Fitting an antibody to an acidic face of a DUF4314 protein

An acidic surface poses a chemical problem for a binder: its carboxylates are well hydrated, and covering them means replacing the water they lose. The DUF4314 domain-containing protein from Bacillota presents such a face, with aspartate-rich loops set among exposed hydrophobic side chains. All structures and binding outcomes here were predicted by a model, and none was measured.

Target sequence: MRDEIAKAKATYLAGMRVRLVKMDDIQAPPIGTEGTVRGVDDIGSVMVAWDNGSGLNVVLGEDEIEVVK

Starting antibody Fv: VH: EVQLVQSGAEVKKPGESLKISCKGSGYSLTYFRTGWVRQMPGKGLEWMGIIYPEVGITRYSPSFQGQVTISADKSISTAYLQWSSLKASDTAMYYCARQGKRGTQFPFWGQGTLVTVSS VL: DIVMTQSPDSLAVSLGERATINCKSSQSFLEDGPLDRYLAWYQQKPGQPPKLLIYWASTRASGVPDRFSGSGSGTDFTLTISSLQAEDVAVYYCQQGDPLNHTFGQGTKVEIK

Predicted starting complex, target first:
């Protein structure tokens, strides 16, 4: 488990731009919403400041994001 | 409907052990973080610690580290708070709460378990 | 580690008037994002468990009346009840935390004047 969190922290760096691909949550931003990664928290979720103002974290393995170049 | 149902009130003597429970229904407790909060009579809310059964993480407030044990039984969607040796100062209301999946807030709370420890 | 300090400790407000509760944190977490993303407010009525009112500093939880609003950023946060109702008599708590570590303020008791 710690190895997976460490891998996530190395993969999703603060400042990266991402786009929401999948999130099954009534409060989810619209699919395609872009956001800026703030980092990965201590439970392995990707923290994102979504451009629409949402603060919902991304749960890896359930939700999907893609890196925007 | 999401509900957290806690075990009933307890009256104990100092030195006795105790394990109280928090059963999650309408969801699987395995996939969410469950926290414990103490409220001594007439006092405010105190954070005790949290468990995330899916990933096997347990974390305690420094004030409660070594004082209590937080555990879960995934097969029955139940979290536990336990003492090996109760003190009179453990007299309080104890709440469990379920954390938001994609946040840090606690939208769901149990009804509380009153623990009274007296000689 | 983080201390959450509420003011005032108690507040008496006339029905229909504004109630304002302040919450100050001893510091903001940079690694887990700004503290406002983790700041929540809870209401606790006598004999009841706490109820979530506000999270992310300013987002109302489902079913919470719009007379409740949260504001602030950094280390200073405010809960406002724009027009106090009789059912709003309660103790209010601010809370901060990353996913695993949390701290409550000491609470603010709101009463009808």
């Amino acid at each position: 488990m710690r190895d997976e969190i460490a891998k996530a922290k190395a993969t999703y760096l603060a400042g990266m731009r991402v786009r929401l691909v999948k999130m099954d949550d009534i409060q989810a931003p619209p699919i395609g919403t872009e956001g800026t990664v703030r980092g990965v928290d201590d439970i392995g979720s990707v923290m994102v400041a979504w451009d629409n103002g949402s603060g919902l974290n991304v749960v890896l393995g359930e939700d999907e994001i893609e890196v925007v170049k | 409907e999401v509900q957290l149902v806690q075990s009933g009130a307890e009256v104990k003597k100092p030195g006795e052990s105790l394990k109280i429970s928090c059963k999650g229904s309408g969801y699987s407790l395995t996939y969410f973080r469950t926290g414990w909060v103490r409220q001594m009579p007439g006092k405010g809310l105190e954070w005790m610690g949290i468990i995330y059964p899916e990933v096997g993480i347990t974390r305690y407030s420094p004030s409660f580290q070594g004082q209590v044990t937080i555990s879960a039984d995934k097969s029955i969607s139940t979290a536990y708070l336990q003492w090996s040796s109760l003190k009179a100062s453990d007299t309080a209301m104890y709440y469990c709460a379920r954390q938001g999946k994609r946040g840090t807030q606690f939208p769901f709370w149990g009804q509380g378990t009153l623990v009274t420890v007296s000689s | 580690d983080i201390v959450m300090t509420q003011s005032p400790d108690s507040l008496a407000v006339s029905l229909g008037e504004r109630a304002t509760i302040n919450c100050k944190s001893s510091q903001s977490f940079l690694e887990d994002g700004p503290l406002d993303r983790y700041l929540a407010w809870y209401q606790q009525k006598p004999g009841q468990p706490p109820k979530l009112l506000i999270y992310w500093a300013s987002t109302r939880a489902s079913g919470v009346p719009d007379r409740f609003s949260g504001s602030g950023s950094g280390t200073d946060f405010t809960l406002t009840i724009s027009s106090l109702q009789a059912e709003d008599v309660a103790v209010y708590y601010c809370q901060q935390g990353d996913p695993l570590n949390h701290t409550f303020g000491q609470g603010t008791k709101v009463e009808i004047k």

Numbering is sequential along each chain. Antibody residues are marked HC (heavy chain) or LC (light chain), and unmarked residues are the target's. Each design was built on the best so far, the working design, and compared with it.

The first design, HC T104R in CDR-H3, was strongly disfavored by the calculation. The threonine had made no stable contact, and with arginine the model could not place the antibody reliably, leaving no contacts to explain the loss.

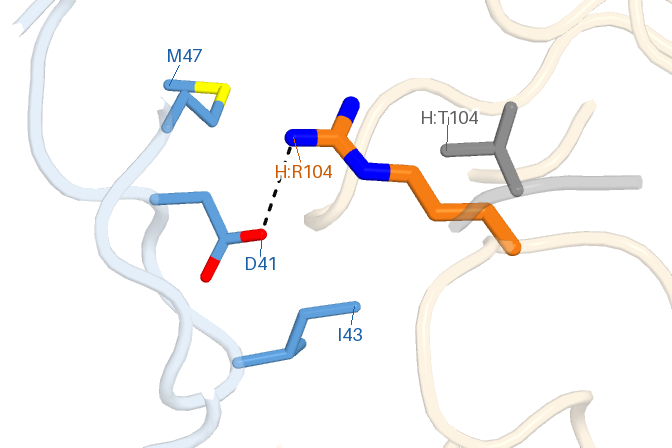
HC T104R near target D41, I43 and M47, with the old side chain gray, the new one orange and target residues blue. Throughout, dashed lines are the polar contacts of just the one model drawn; only those that persist from model to model count as bonds in the text.

HC V55L in CDR-H2 was predicted to strengthen binding. Valine had rested against M1, and leucine kept that contact while also reaching I43, already flanked by HC R33, HC Y52, LC P99 and LC L100. The longer side chain probably buried more hydrophobic surface. This became the working design.

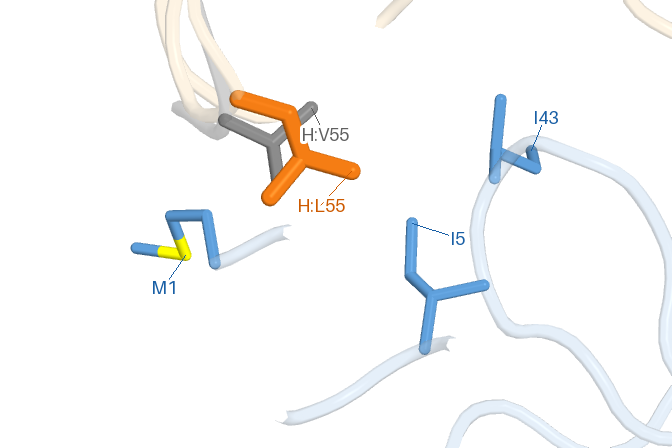
HC V55L with target M1, I5 and I43.

With HC Y52H/LC D32R, predicted affinity fell. Histidine in CDR-H2 still lay against I43, though its smaller, more polar ring may cover an isoleucine less well. In CDR-L1, the aspartate had grazed R38, whereas arginine found no lasting partner. Either substitution could have been responsible.

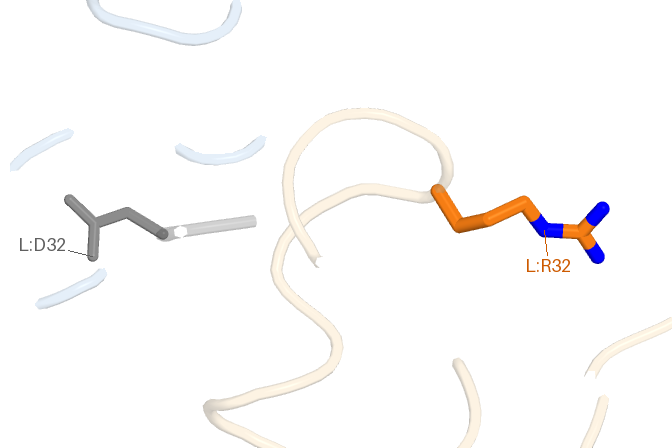
LC D32R, with the old binder overlaid on the new pose and no target residue near enough to draw.

HC R102N had a large negative predicted effect. This CDR-H3 arginine had lain against M23, D25, L56 and N57, formed salt bridges with D25 and D63, and hydrogen-bonded backbone to backbone with N57. The variant gave no trustworthy pose, plausibly because asparagine is too short and lacks the charge to serve both aspartates.

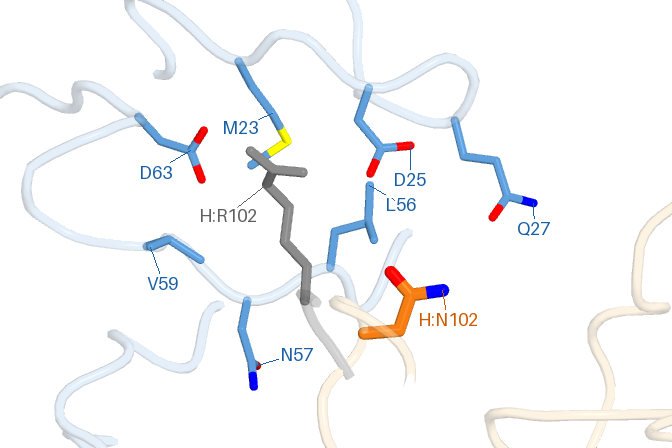
HC R102N overlaid on the earlier design's pose, with target M23, D25, L56, N57 and D63.

The calculation favored HC Y31K/HC G103S. The CDR-H1 tyrosine had had no regular partner, and lysine just reached E62. In CDR-H3, serine gave up the glycine's faint contact with N57. Extra positive charge near E62 may have helped, although HC E54 now also approached that glutamate, and neither substitution was tested alone. Both joined HC V55L in the working design.

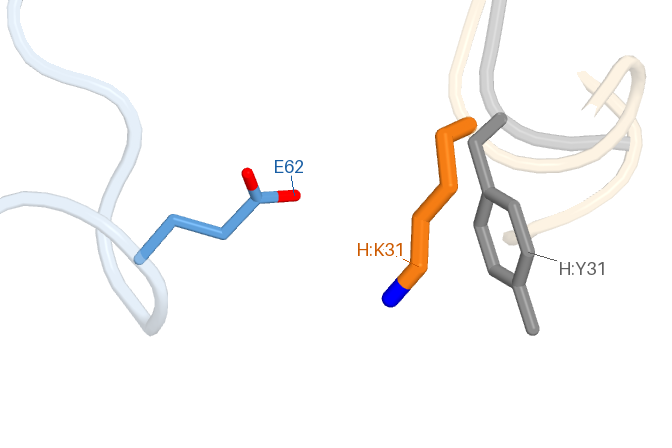
HC Y31K with target E62.

HC R102H made the antibody far less likely to bind, by the model. Histidine kept the arginine's neighbors and backbone bond and added contact with V59, but the salt bridges to D25 and D63 became hydrogen bonds. Histidine is mostly uncharged at neutral pH, so it probably compensated this acidic pocket poorly. HC L55 and LC L100 also lost touch with I43.

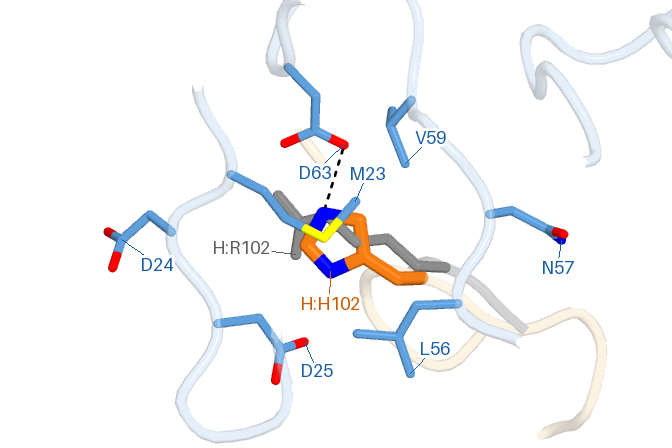
HC R102H with target M23, D25, L56, V59 and D63.

For HC R102H/HC T104R, the predicted effect was negative. Histidine again replaced salt bridges with hydrogen bonds, while the new arginine, unlike the threonine, paired with D41 and lay against M47 and N57. The pose shifted, and LC R37 lost its hydrogen bonds to G55 and N57. The loss was milder than with histidine alone, perhaps because the loop had regained a positive charge.

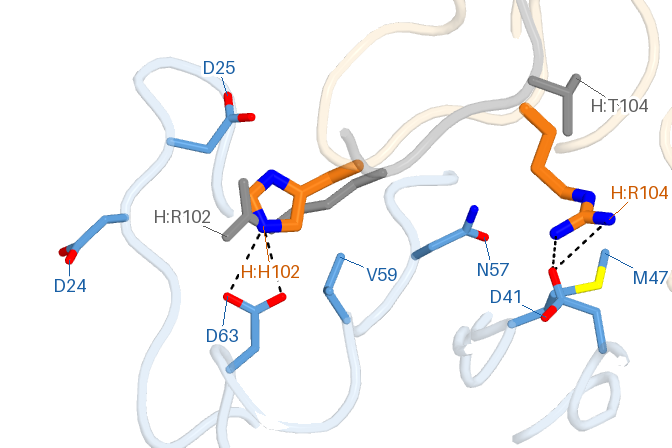
HC R102H/HC T104R with target D25, D41, M47, N57 and D63.

Predicted affinity fell sharply with HC G56S/HC R102H. Neither glycine nor serine at this CDR-H2 position held a contact, and the histidine again lacked salt bridges. The antibody shifted, separating HC L55 from M1 and I43. Since histidine alone had cost heavily, the serine's share was unclear.

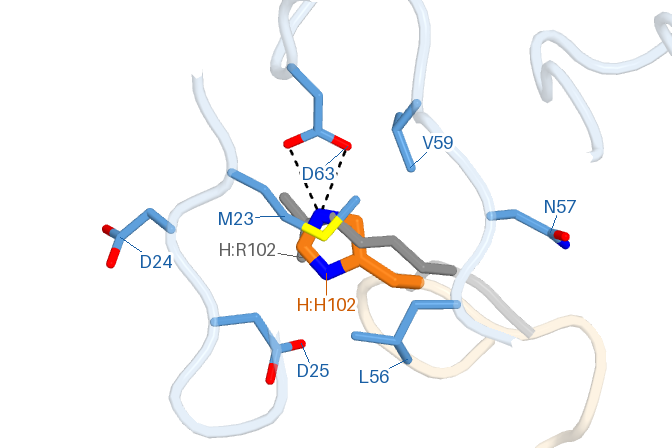
HC R102H with target D25, L56, N57 and D63.

LC D36N in CDR-L1 was predicted to weaken binding greatly. Neither side chain engaged the target. Elsewhere, HC L55 lost I43, while HC I57 gained it and HC R59 paired with D42. These contacts do not explain so large a loss, though the aspartate may have helped shape its own loop.

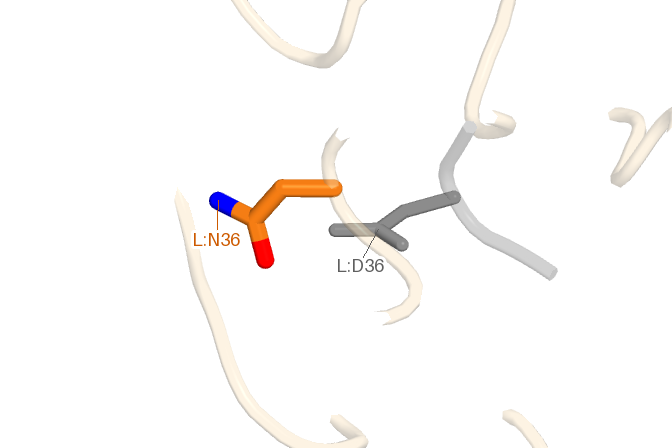
LC D36N, with no target residue near enough to draw.

The calculation strongly disfavored HC R102H/LC L35G. The CDR-L1 position stayed clear of the target as either leucine or glycine, and the histidine once more offered D25 and D63 hydrogen bonds in place of ion pairs. LC Y55 lost its bond to Q27, as it had with histidine alone, so nothing singled out the glycine.

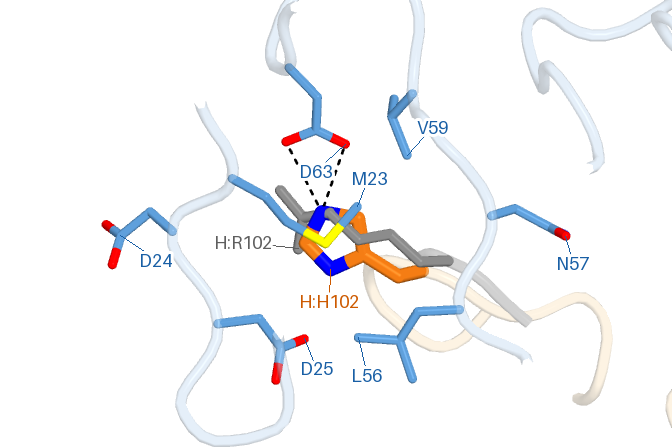
HC R102H with target M23, D25, N57 and D63.

LC R37I lowered predicted affinity. The CDR-L1 arginine had lain against M47 and G55 and hydrogen-bonded to N57 and the G55 backbone. Isoleucine, shorter and without side-chain donors, kept none of this. A new salt bridge from HC R102 to E62 apparently did not make up the difference.

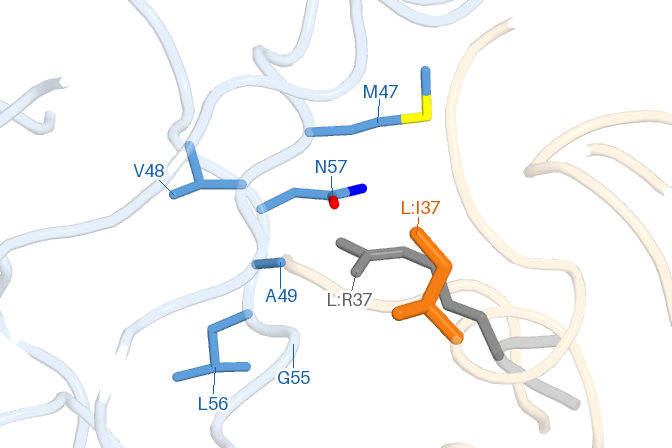
LC R37I with target M47, G55, L56 and N57.

HC R102T/LC L100F was far less likely to bind, by the model, and yielded no dependable pose. The CDR-L3 leucine had touched D42 and I43, and phenylalanine might have crowded them. However, threonine cannot supply the arginine's reach or charge, which could by itself account for the result.

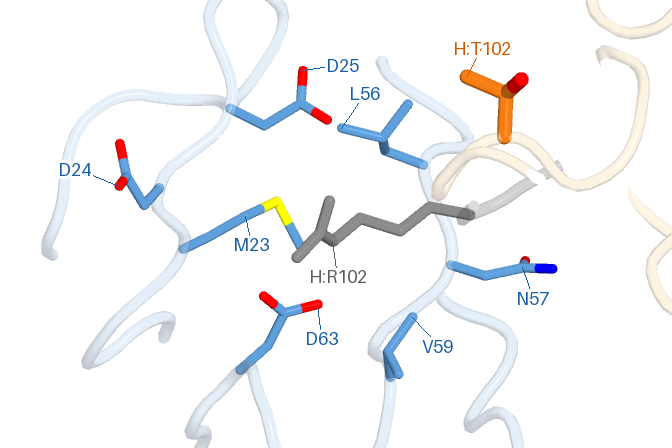
HC R102T with target M23, D25, L56 and D63.

HC T104R, now on the updated working design, had a strongly negative predicted effect. Where threonine had been unengaged, arginine formed a salt bridge with D41 and touched M47. But the pose moved, LC R37 lost its bonds to G55 and N57, and HC L55 left I43. With HC R102 present, the extra arginine seemed to disrupt more than it added.

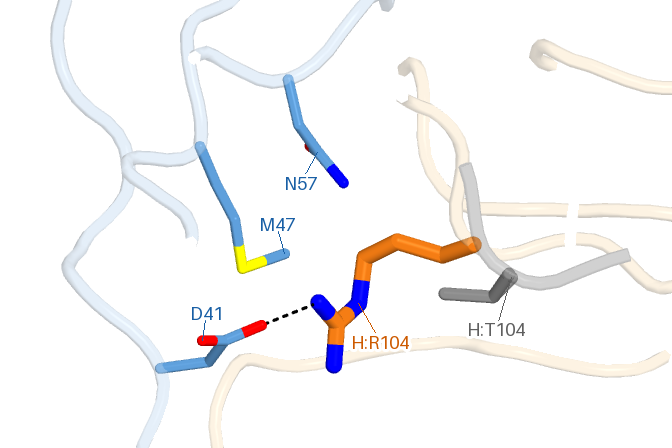
HC T104R with target D41, M47 and N57.

LC D32G was predicted to weaken binding. The aspartate had only brushed R38 and M47, and glycine made a backbone hydrogen bond to R38. Meanwhile, LC R37 lost both its G55 and N57 bonds, suggesting that the more flexible loop held that arginine less well.

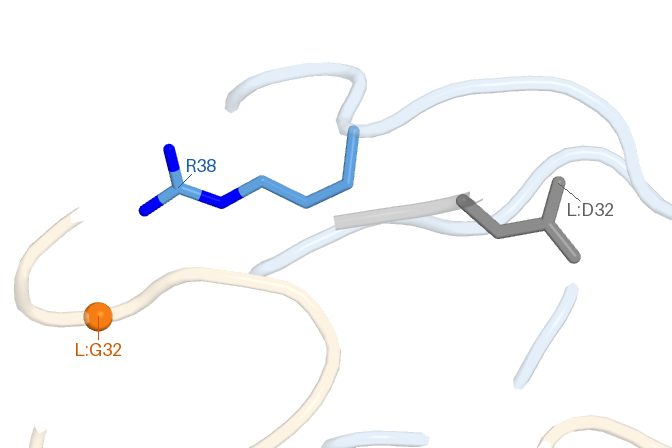
LC D32G with target R38, the old binder overlaid on the new pose.

With HC R102H/LC D32L, predicted affinity fell. Leucine settled against G39, D41 and M47, a fuller contact than the aspartate's, but the histidine still made no salt bridges and HC L55 lost M1 and I43. The drop was smaller than for histidine alone, so leucine may have offset part of it. It was never tested alongside HC R102.

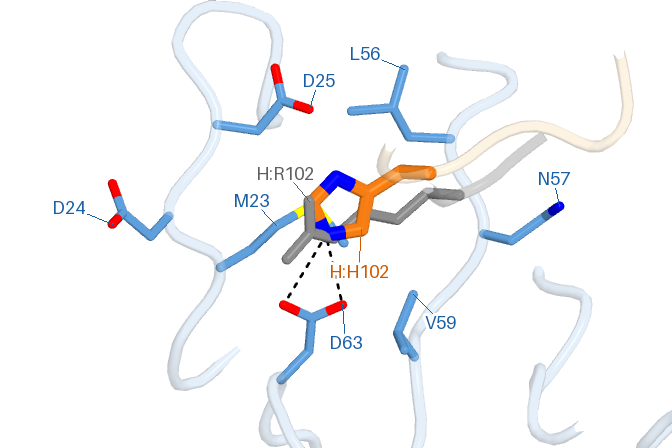
HC R102H with target D25, L56, V59 and D63.

The best design overall was therefore HC Y31K/HC V55L/HC G103S, strongly favored over the start by the calculation and with a confidently predicted interface.

Final sequences: VH: EVQLVQSGAEVKKPGESLKISCKGSGYSLTKFRTGWVRQMPGKGLEWMGIIYPELGITRYSPSFQGQVTISADKSISTAYLQWSSLKASDTAMYYCARQGKRSTQFPFWGQGTLVTVSS VL: DIVMTQSPDSLAVSLGERATINCKSSQSFLEDGPLDRYLAWYQQKPGQPPKLLIYWASTRASGVPDRFSGSGSGTDFTLTISSLQAEDVAVYYCQQGDPLNHTFGQGTKVEIK

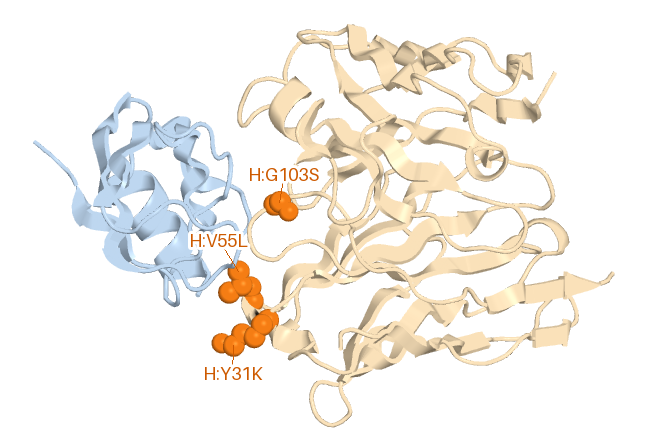
The final complex, with the target pale blue, the antibody pale orange and side chains that differ from the start as orange spheres.

Above all, the predictions favor arginine at HC 102, long and charged enough to lie along M23 and L56 and pair with D25 and D63. Every design that replaced it lost ground. They also favor arginine at LC 37, donating hydrogen bonds to G55 and N57, with LC W56 against G55 and L56 and LC Y55 bonded to Q27. Around I43 they favor nonpolar cover from HC Y52, LC P99 and LC L100, with leucine at HC 55 spanning to M1. Near E62, HC K101 supplies a salt bridge, and a lysine at HC 31 may help.

The predictions argue against adding positive charge indiscriminately: arginine at HC 104 could reach D41 but displaced established contacts. They also discourage swapping LC D32 for glycine or LC D36 for asparagine, even though those aspartates had little or no contact with the target.